# Designing a minibinder against a bacterial GatB/YqeY domain-containing protein

The target is a bacterial GatB/YqeY domain-containing protein.

Target sequence: MSIAETLRKQLTQSLKARDRRTADTIRMIETKVMERRTSKGFSGEVDDALYLEVIAAYKKTLSKAVEEYEAMGERGAEQAEQLRFEADYCAQFLPQPLSEDEVRAAVRAAIEELGASDPKMSGRVVGHVMKAHKGRAEAGLVKRIAGEELG

Starting binder: PSREERLRARRRALERVREFKGNPGLILGLAEDLARIFDGNEEAEAAIVSFYFAVSFGLPRAPRRRRRELLRAMRRAIRELA

Predicted structure:
């Protein structure tokens, strides 16, 4: 079942349940897909690849906003919770991020492949891991683990 | 739901569309009510979803004249629901 079909079914279920948070999240995803489709210079198809691209970009924006509102402490907590809900909804369609153990294994493999024994090579190790696991490796986690393994 | 309940829900939906002042929340509430009334009818559910998206995306961006045309089309679609 395509992402578009899944979103339409989940929207119908959300409307029946009066689950407005889910309905609004789906509406924003579909709006962004339609904006992309109608943009000047767009020549692709409206397919799962386009949906994934839109969903990933939207989740990234939502996650940044969550961080900003969380930094406000209690004053931003309610808004952060709302945005986190939306980011979590988006995440269900995206590749699951690598676990800490998986990142550590990837870092060790990159160190071995690059022959890295010097902490100065941390950036190269991080870059190698990020390239090999694009979309599934969180940069902050990879950077931390690369420092641990090289240090 | 009975035929009478469906007709009442449709009538309420038409009144909401007539009172619409560009507030997406009113359109969302309309879509919720129709989805519950026509639960299990795949064609009606698909039409409601398509209509909700068309209105949510198109209506805020449309010139005032085209906005009235979209609202008329929406009312026609609601009247066609069985």
């Amino acid at each position: 079942m395509s992402i578009a079909e899944t979103l339409r079914k989940q929207l119908t279920q959300s409307l029946k349940a009066r689950d407005r948070r889910t309905a609004d999240t789906i509406r924003m995803i579909e709006t962004k897909v339609m904006e992309r489709r109608t943009s000047k210079g767009f020549s692709g198809e409206v397919d799962d690849a386009l949906y994934l691209e839109v969903i990933a970009a939207y989740k990234k924006t939502l996650s940044k906003a969550v961080e900003e509102y969380e930094a406000m402490g209690e004053r931003g907590a309610e808004q952060a919770e709302q945005l986190r809900f939306e980011a979590d909804y988006c995440a269900q369609f995206l590749p699951q991020p690598l676990s800490e153990d998986e990142v550590r294994a990837a870092v060790r493999a990159a160190i071995e492949e690059l022959g890295a024994s010097d902490p100065k090579m941390s950036g190269r190790v991080v870059g190698h891991v990020m390239k090999a696991h694009k979309g599934r490796a969180e940069a902050g986690l990879v950077k931390r683990i690369a420092g641990e393994e090289l240090g | 739901p009975s035929r009478e309940e469906r007709l009442r829900a449709r009538r309420r939906a038409l009144e909401r569309v007539r009172e619409f002042k560009g507030n997406p929340g009113l359109i969302l509430g309309l879509a919720e009510d129709l989805a519950r009334i026509f639960d299990g009818n795949e064609e009606a559910e698909a039409a409601i979803v398509s209509f909700y998206f068309a209105v949510s995306f198109g209506l805020p961006r449309a010139p005032r004249r085209r906005r009235r045309e979209l609202l008329r089309a929406m009312r026609r679609a609601i009247r066609e629901l069985a």

Every structure and binding outcome here is a computer prediction, and none has been measured.

## Near the target's Lys16, Arg18 and Arg20

When binder glutamate 45 is mutated to aspartate, contact with the target should weaken. Glu45, in helix 3, lies against the target's Thr12 and forms a salt bridge with Lys16. Aspartate keeps the charge but is one carbon shorter, so reach may be the issue, though its placement is uncertain. The starting binder remains the reference, the design to beat.

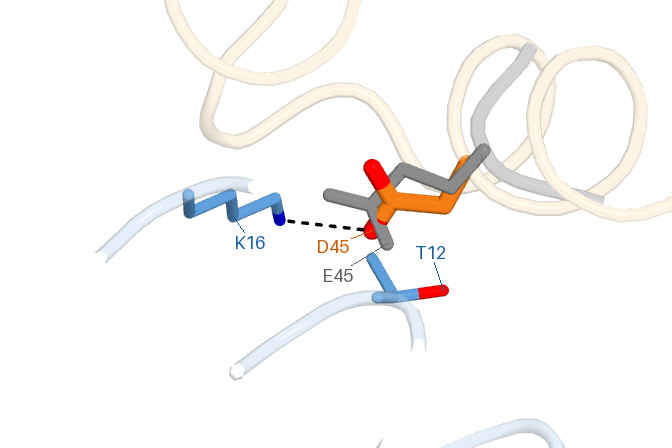
Glutamate 45 to aspartate near target Thr12 and Lys16, with the old side chain in gray, the new one in orange and target residues in blue. Dashes in these pictures mark polar contacts in a single prediction; a bond that most other predictions lack is treated as absent in the text.

The binder with glycine 29 to arginine is predicted to roughly match the reference. Gly29, in helix 2, only grazes the target's Arg20. This candidate has no reliable docked structure to show where the arginine goes, and it is not kept.

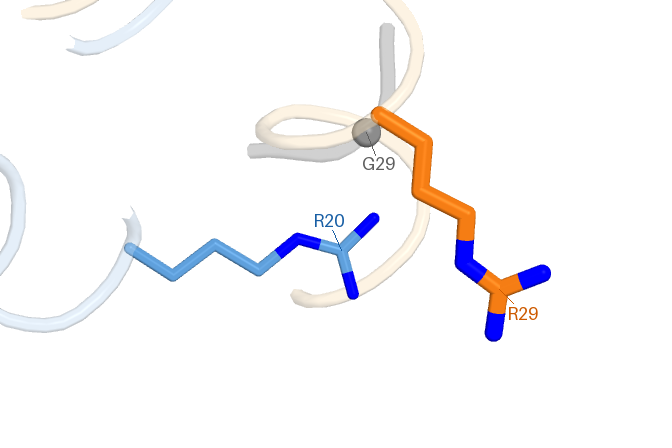
Glycine 29 to arginine near target Arg20.

Modelling arginine 36 to glutamine suggests better binding. The binder's Arg36, in helix 2, hydrogen bonds to the backbone of target Lys16, but also puts a positive charge near target Arg18. Glutamine keeps the backbone bond and adds a hydrogen bond to Arg18. Trading repulsion for a neutral polar partner probably explains the gain, and this candidate becomes the reference.

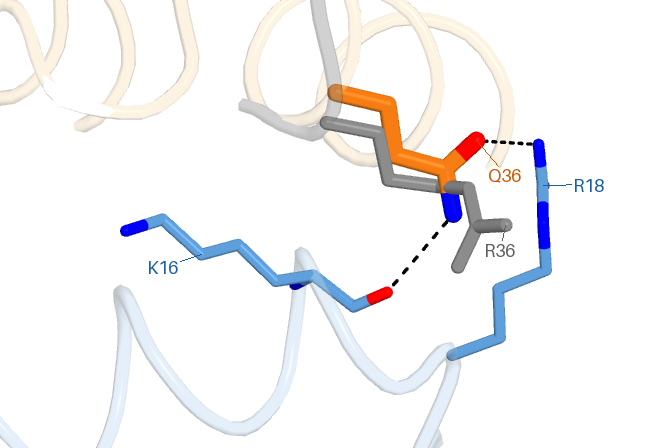
Arginine 36 to glutamine beside target Lys16 and Arg18.

Predicted binding strength for the glutamate 32 to lysine variant seems far lower than for the reference. Glu32, in helix 2, rests against the target's Leu15 and forms salt bridges with Arg18 and Arg20. The variant cannot be docked convincingly, but lysine would presumably turn that attraction into repulsion.

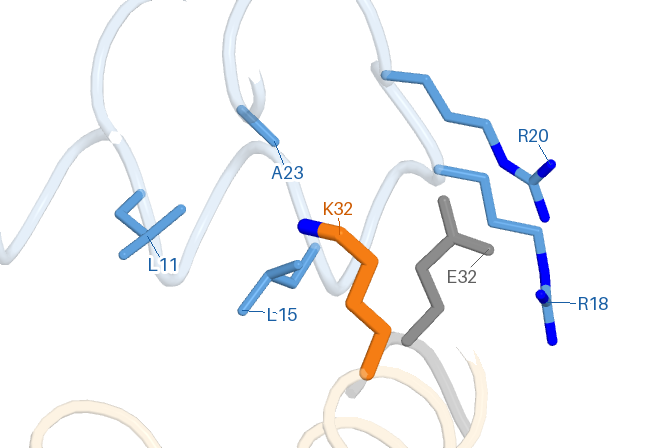
Glutamate 32 to lysine, overlaid on the earlier pose, with target Leu15, Arg18 and Arg20.

## Along the binder's second and third helices

Next come tyrosine 52 to asparagine and phenylalanine 57 to isoleucine, together. What follows for predicted binding is a large impairment. In helix 3, Tyr52 covers the target's Leu11 and Arg27, while Phe57 covers Thr31 and Met34. Losing both rings probably strips away nonpolar contact, but no dependable complex emerges and neither mutation can be singled out.

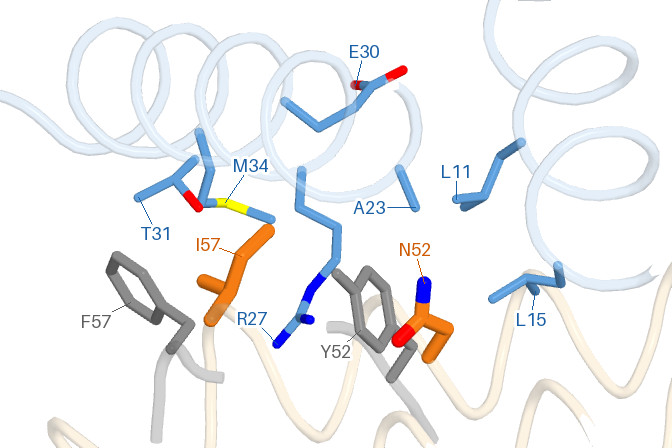
Tyrosine 52 to asparagine and phenylalanine 57 to isoleucine, with target Leu11, Arg27, Thr31 and Met34.

When alanine 31 becomes tyrosine, contact with the target should weaken sharply. Ala31 presses its methyl group from helix 2 against the target's Leu15. The variant's binding mode is unresolved, but a plausible reading is that the ring has no room here.

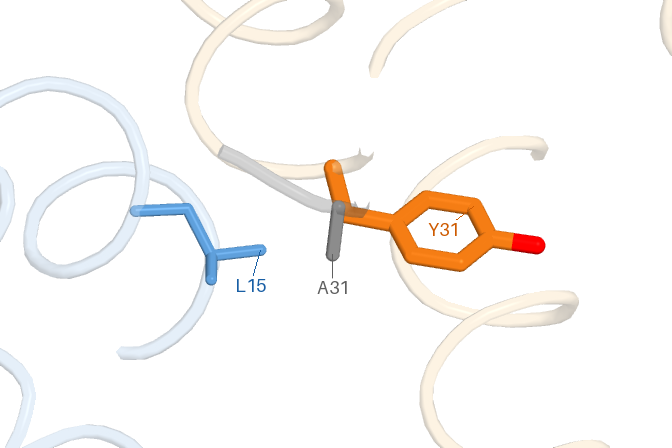
Alanine 31 to tyrosine beside target Leu15.

The binder with aspartate 33 to proline is expected to fall far short of the reference. Asp33 forms a salt bridge with the target's Arg18, whereas proline makes no lasting contact. Proline also lacks the backbone NH a helix needs, and may distort helix 2. Consistent with that, binder Ala35 loses contact with target Lys16, and Gln36 loses its bond to that lysine's backbone. Binder Glu45 now leans on Lys16, but binder Arg16 comes near the like-charged target Arg20.

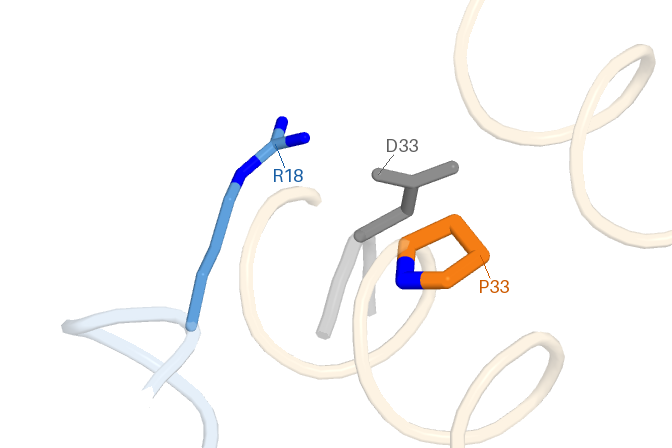
Aspartate 33 to proline near target Arg18.

Modelling aspartate 33 to phenylalanine with serine 56 to valine suggests much poorer binding. Phenylalanine cannot replace the salt bridge to target Arg18. Ser56, in helix 3, sits against target Arg27, where a branched valine might crowd the fit. With no trustworthy structure, either mutation could be responsible.

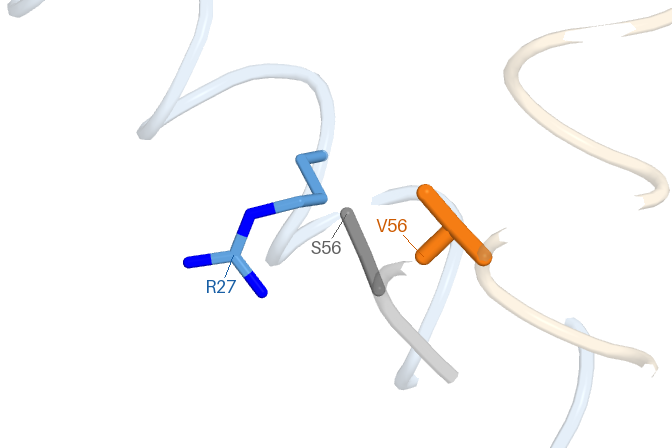
Serine 56 to valine beside target Arg27.

For glutamate 32 to valine plus tyrosine 52 to tryptophan, computed binding seems far weaker than for the reference. Valine has no charge to offer the target's Arg18 and Arg20, and tryptophan needs more space against Leu11 and Arg27. The docking is uncertain, and the lost acid alone might account for the drop, so this says little about tryptophan.

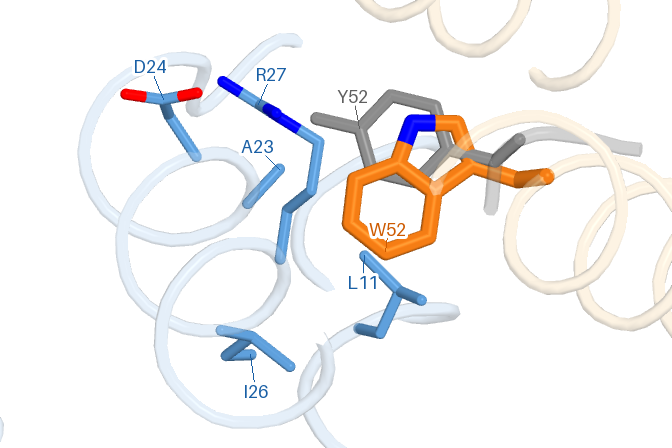
Tyrosine 52 to tryptophan, with target Leu11, Ala23 and Arg27.

The next candidate carries alanine 31 to glutamate. The predicted result is severely impaired binding. It finds no convincing placement, but it would put a longer, charged side chain against the target's nonpolar Leu15. Together with the tyrosine result, this suggests that position 31 needs to stay small.

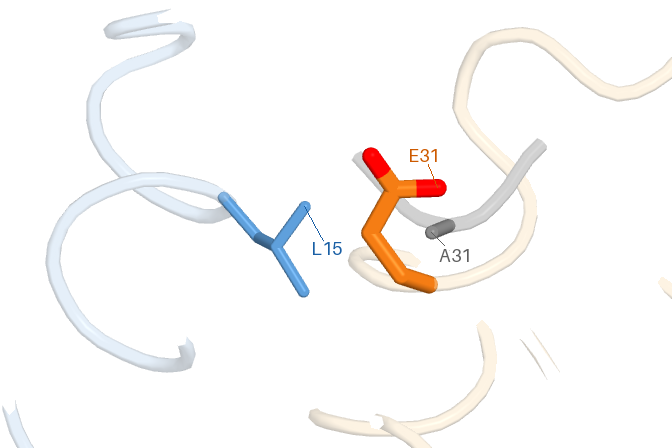
Alanine 31 to glutamate, overlaid on the earlier pose, beside target Leu15.

When leucine 28 to glutamate is combined with glutamate 32 to aspartate, contact should weaken greatly. Leu28, in helix 2, lies along the target's Arg20. Acids might seem ideal beside arginines, yet the complex becomes uncertain. Aspartate may be too short to span Arg18 and Arg20, or the leucine's nonpolar surface may be missed.

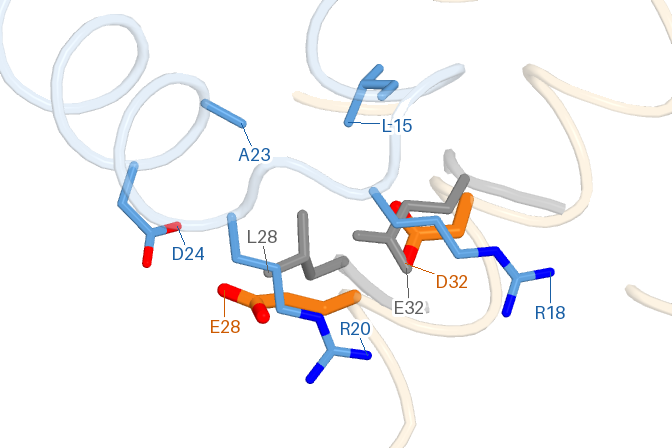
Leucine 28 to glutamate and glutamate 32 to aspartate, with target Leu15, Arg18 and Arg20.

The binder with leucine 28 to tyrosine and phenylalanine 57 to serine is predicted to underperform the reference. Tyr28 retains contact with the target's Arg20 and adds a hydrogen bond to Asp24. Ser57, however, no longer holds onto Thr31 and Met34. The missing ring is the likelier cause, although the mutations are not tested separately.

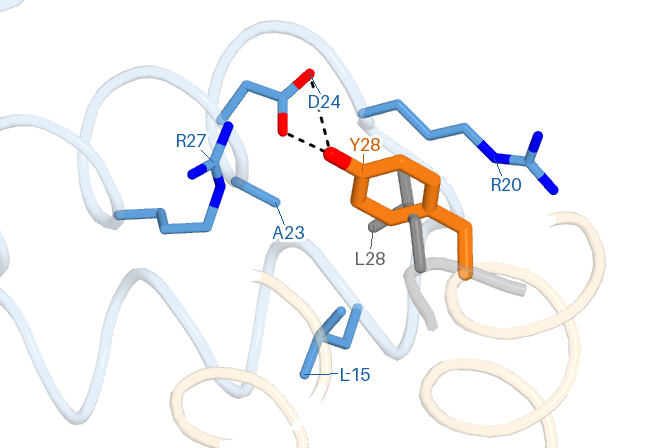
Leucine 28 to tyrosine, with target Arg20 and Asp24.

Modelling leucine 28 to isoleucine with glutamate 32 to glutamine points to much poorer binding. Both look conservative, but isoleucine changes the shape presented to target Arg20, and glutamine cannot form salt bridges with Arg18 or Arg20. The lost charge is a reasonable suspect, though there is no reliable structure to confirm it.

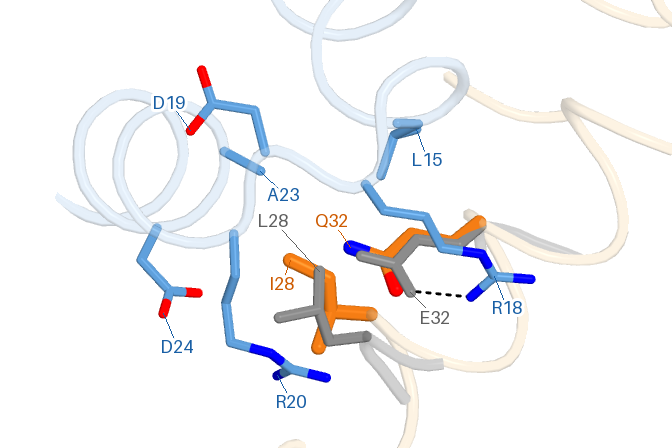
Leucine 28 to isoleucine and glutamate 32 to glutamine, with target Leu15, Arg18 and Arg20.

## Across the polar rim and the nonpolar center

Predicted binding strength for the serine 50 to aspartate variant seems higher than for the reference. Ser50, in helix 3, has no persistent partner on the target. Aspartate forms a salt bridge with the target's Arg8, and the backbone of binder Ala46 gains a hydrogen bond to the same arginine. The acid probably helps by holding Arg8 against the helix. This candidate is the new reference.

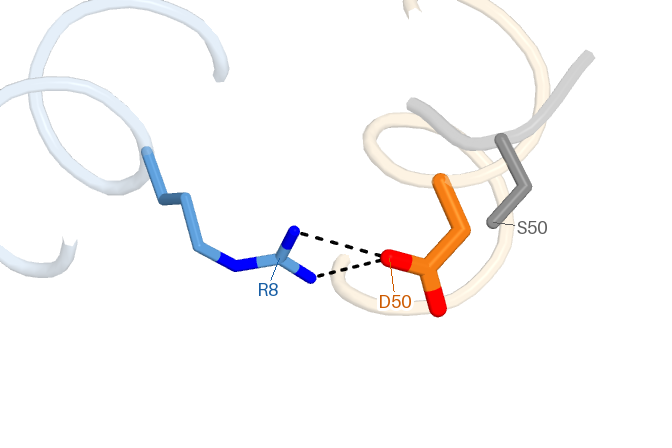
Serine 50 to aspartate beside target Arg8.

The binder is next changed by leucine 28 to methionine and aspartate 33 to arginine. A large loss of binding is predicted. Methionine preserves the contact with target Arg20, but Arg33 gives up the salt bridge to Arg18 and finds no regular partner. Farther away, binder Phe53 loses touch with target Ile26. The charge reversal looks the more likely cause, since every candidate lacking Asp33 fares much worse.

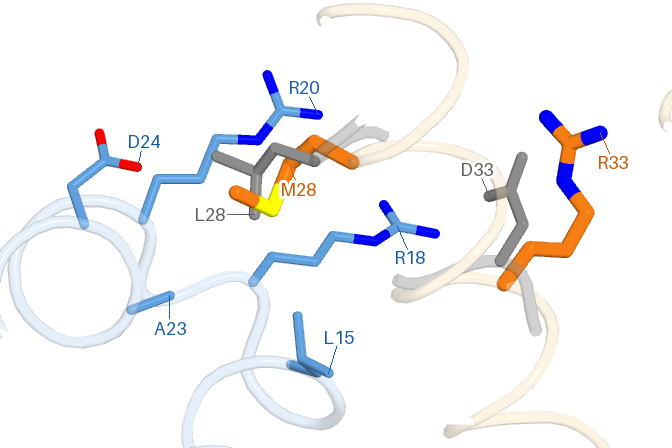
Leucine 28 to methionine and aspartate 33 to arginine, with target Arg18 and Arg20.

With glutamate 32 to leucine and phenylalanine 53 to tryptophan, contact should weaken markedly. Leucine might still touch the target's Leu15, but cannot pair with Arg18 and Arg20. Phe53, in helix 3, fits against target Leu11, Ile26 and Glu30, where tryptophan could be too bulky. No clear binding mode emerges to separate these effects.

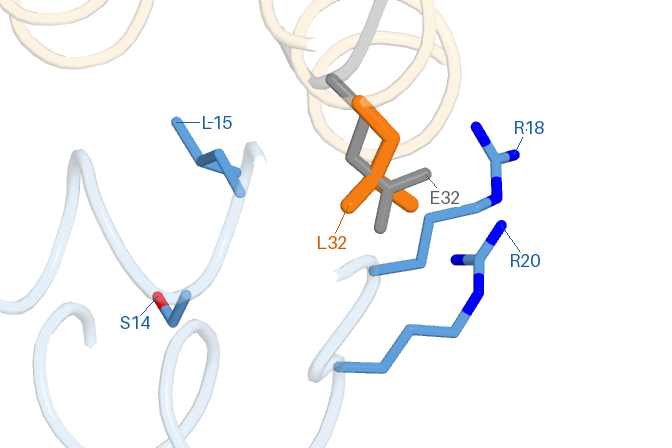
Glutamate 32 to leucine, with target Leu15, Arg18 and Arg20.

The binder with aspartate 39 to glycine is expected to bind less well than the reference. Asp39, in the loop between helices 2 and 3, nestles against the target's Lys16 and forms a salt bridge with it. Glycine loses both interactions and may loosen the loop. Binder Phe53 also slips from target Ile26.

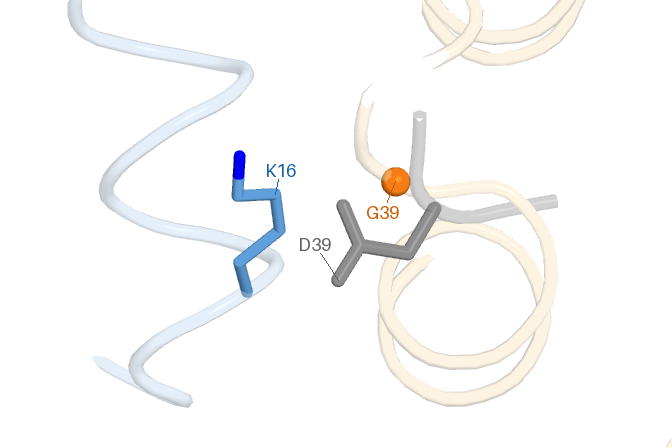
Aspartate 39 to glycine near target Lys16.

Modelling alanine 47 to arginine with phenylalanine 53 to leucine suggests better binding. Position 47, in helix 3, has no consistent target contact either way. Leu53 keeps the target's Leu11 and Glu30 and trades Ile26 for Arg27, while binder Val49 picks up Thr12. The smaller side chain may let the helix settle more snugly, but an indirect contribution from Arg47 cannot be excluded. Both mutations go into the reference.

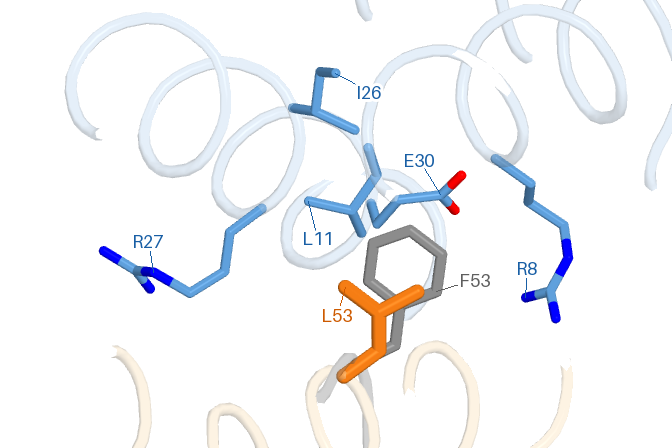
Phenylalanine 53 to leucine, with target Leu11, Ile26, Arg27 and Glu30.

For glutamate 32 to arginine with phenylalanine 57 to lysine, predicted binding seems far weaker than for the reference. The binder docks differently. Arg32 leaves the target's Leu15, Arg18 and Arg20, instead hydrogen bonding to Tyr58 and the Asp24 backbone and pairing with Glu86. Lys57 loses target Thr31 and Met34 and only brushes Glu35. The new polar contacts apparently do not make up for the ones abandoned.

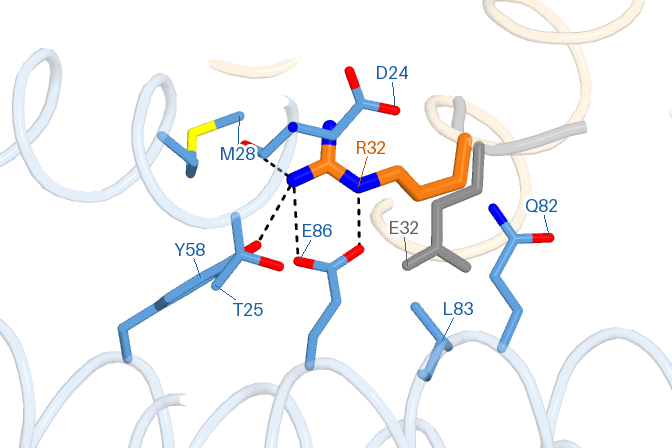
Glutamate 32 to arginine, with the old binder overlaid on the new pose, near target Asp24, Tyr58 and Glu86.

## The whole interface

The best design carries arginine 36 to glutamine, alanine 47 to arginine, serine 50 to aspartate and phenylalanine 53 to leucine. It is predicted to bind far better than the starting binder, with a confidently modelled interface.

Final binder: PSREERLRARRRALERVREFKGNPGLILGLAEDLAQIFDGNEEAEARIVDFYLAVSFGLPRAPRRRRRELLRAMRRAIRELA

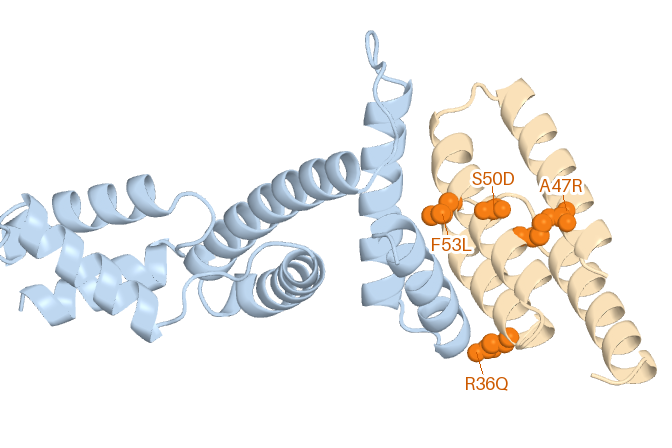
The final complex, with the target in pale blue, the binder in pale orange and the side chains that differ from the start as orange spheres.

The predictions favor acids facing the target's basic residues: binder Glu32 for Arg18 and Arg20, Asp33 for Arg18, Asp39 and Glu45 for Lys16, and Asp50 for Arg8. Length seems to matter as well as charge, since aspartate does not stand in for Glu45. At binder position 36, neutral glutamine is preferred to arginine.

Between those charges, the models favor close nonpolar contact. Binder Ala31 and Ala35 meet target Leu15, while Val49, Tyr52 and Leu53 gather around Leu11, and Phe57 covers Thr31 and Met34. Binder Leu28 and Ser56 rest against the target's Arg20 and Arg27 respectively, and binder Arg61 pairs with target Glu35. Evidence on positions 28, 52, 53, 56 and 57 comes only from paired mutations, so those preferences are less certain.

The predictions argue against replacing the acids at binder positions 32, 33 and 39, enlarging Ala31, putting proline into helix 2, or bringing positive charge close to the target's Arg18.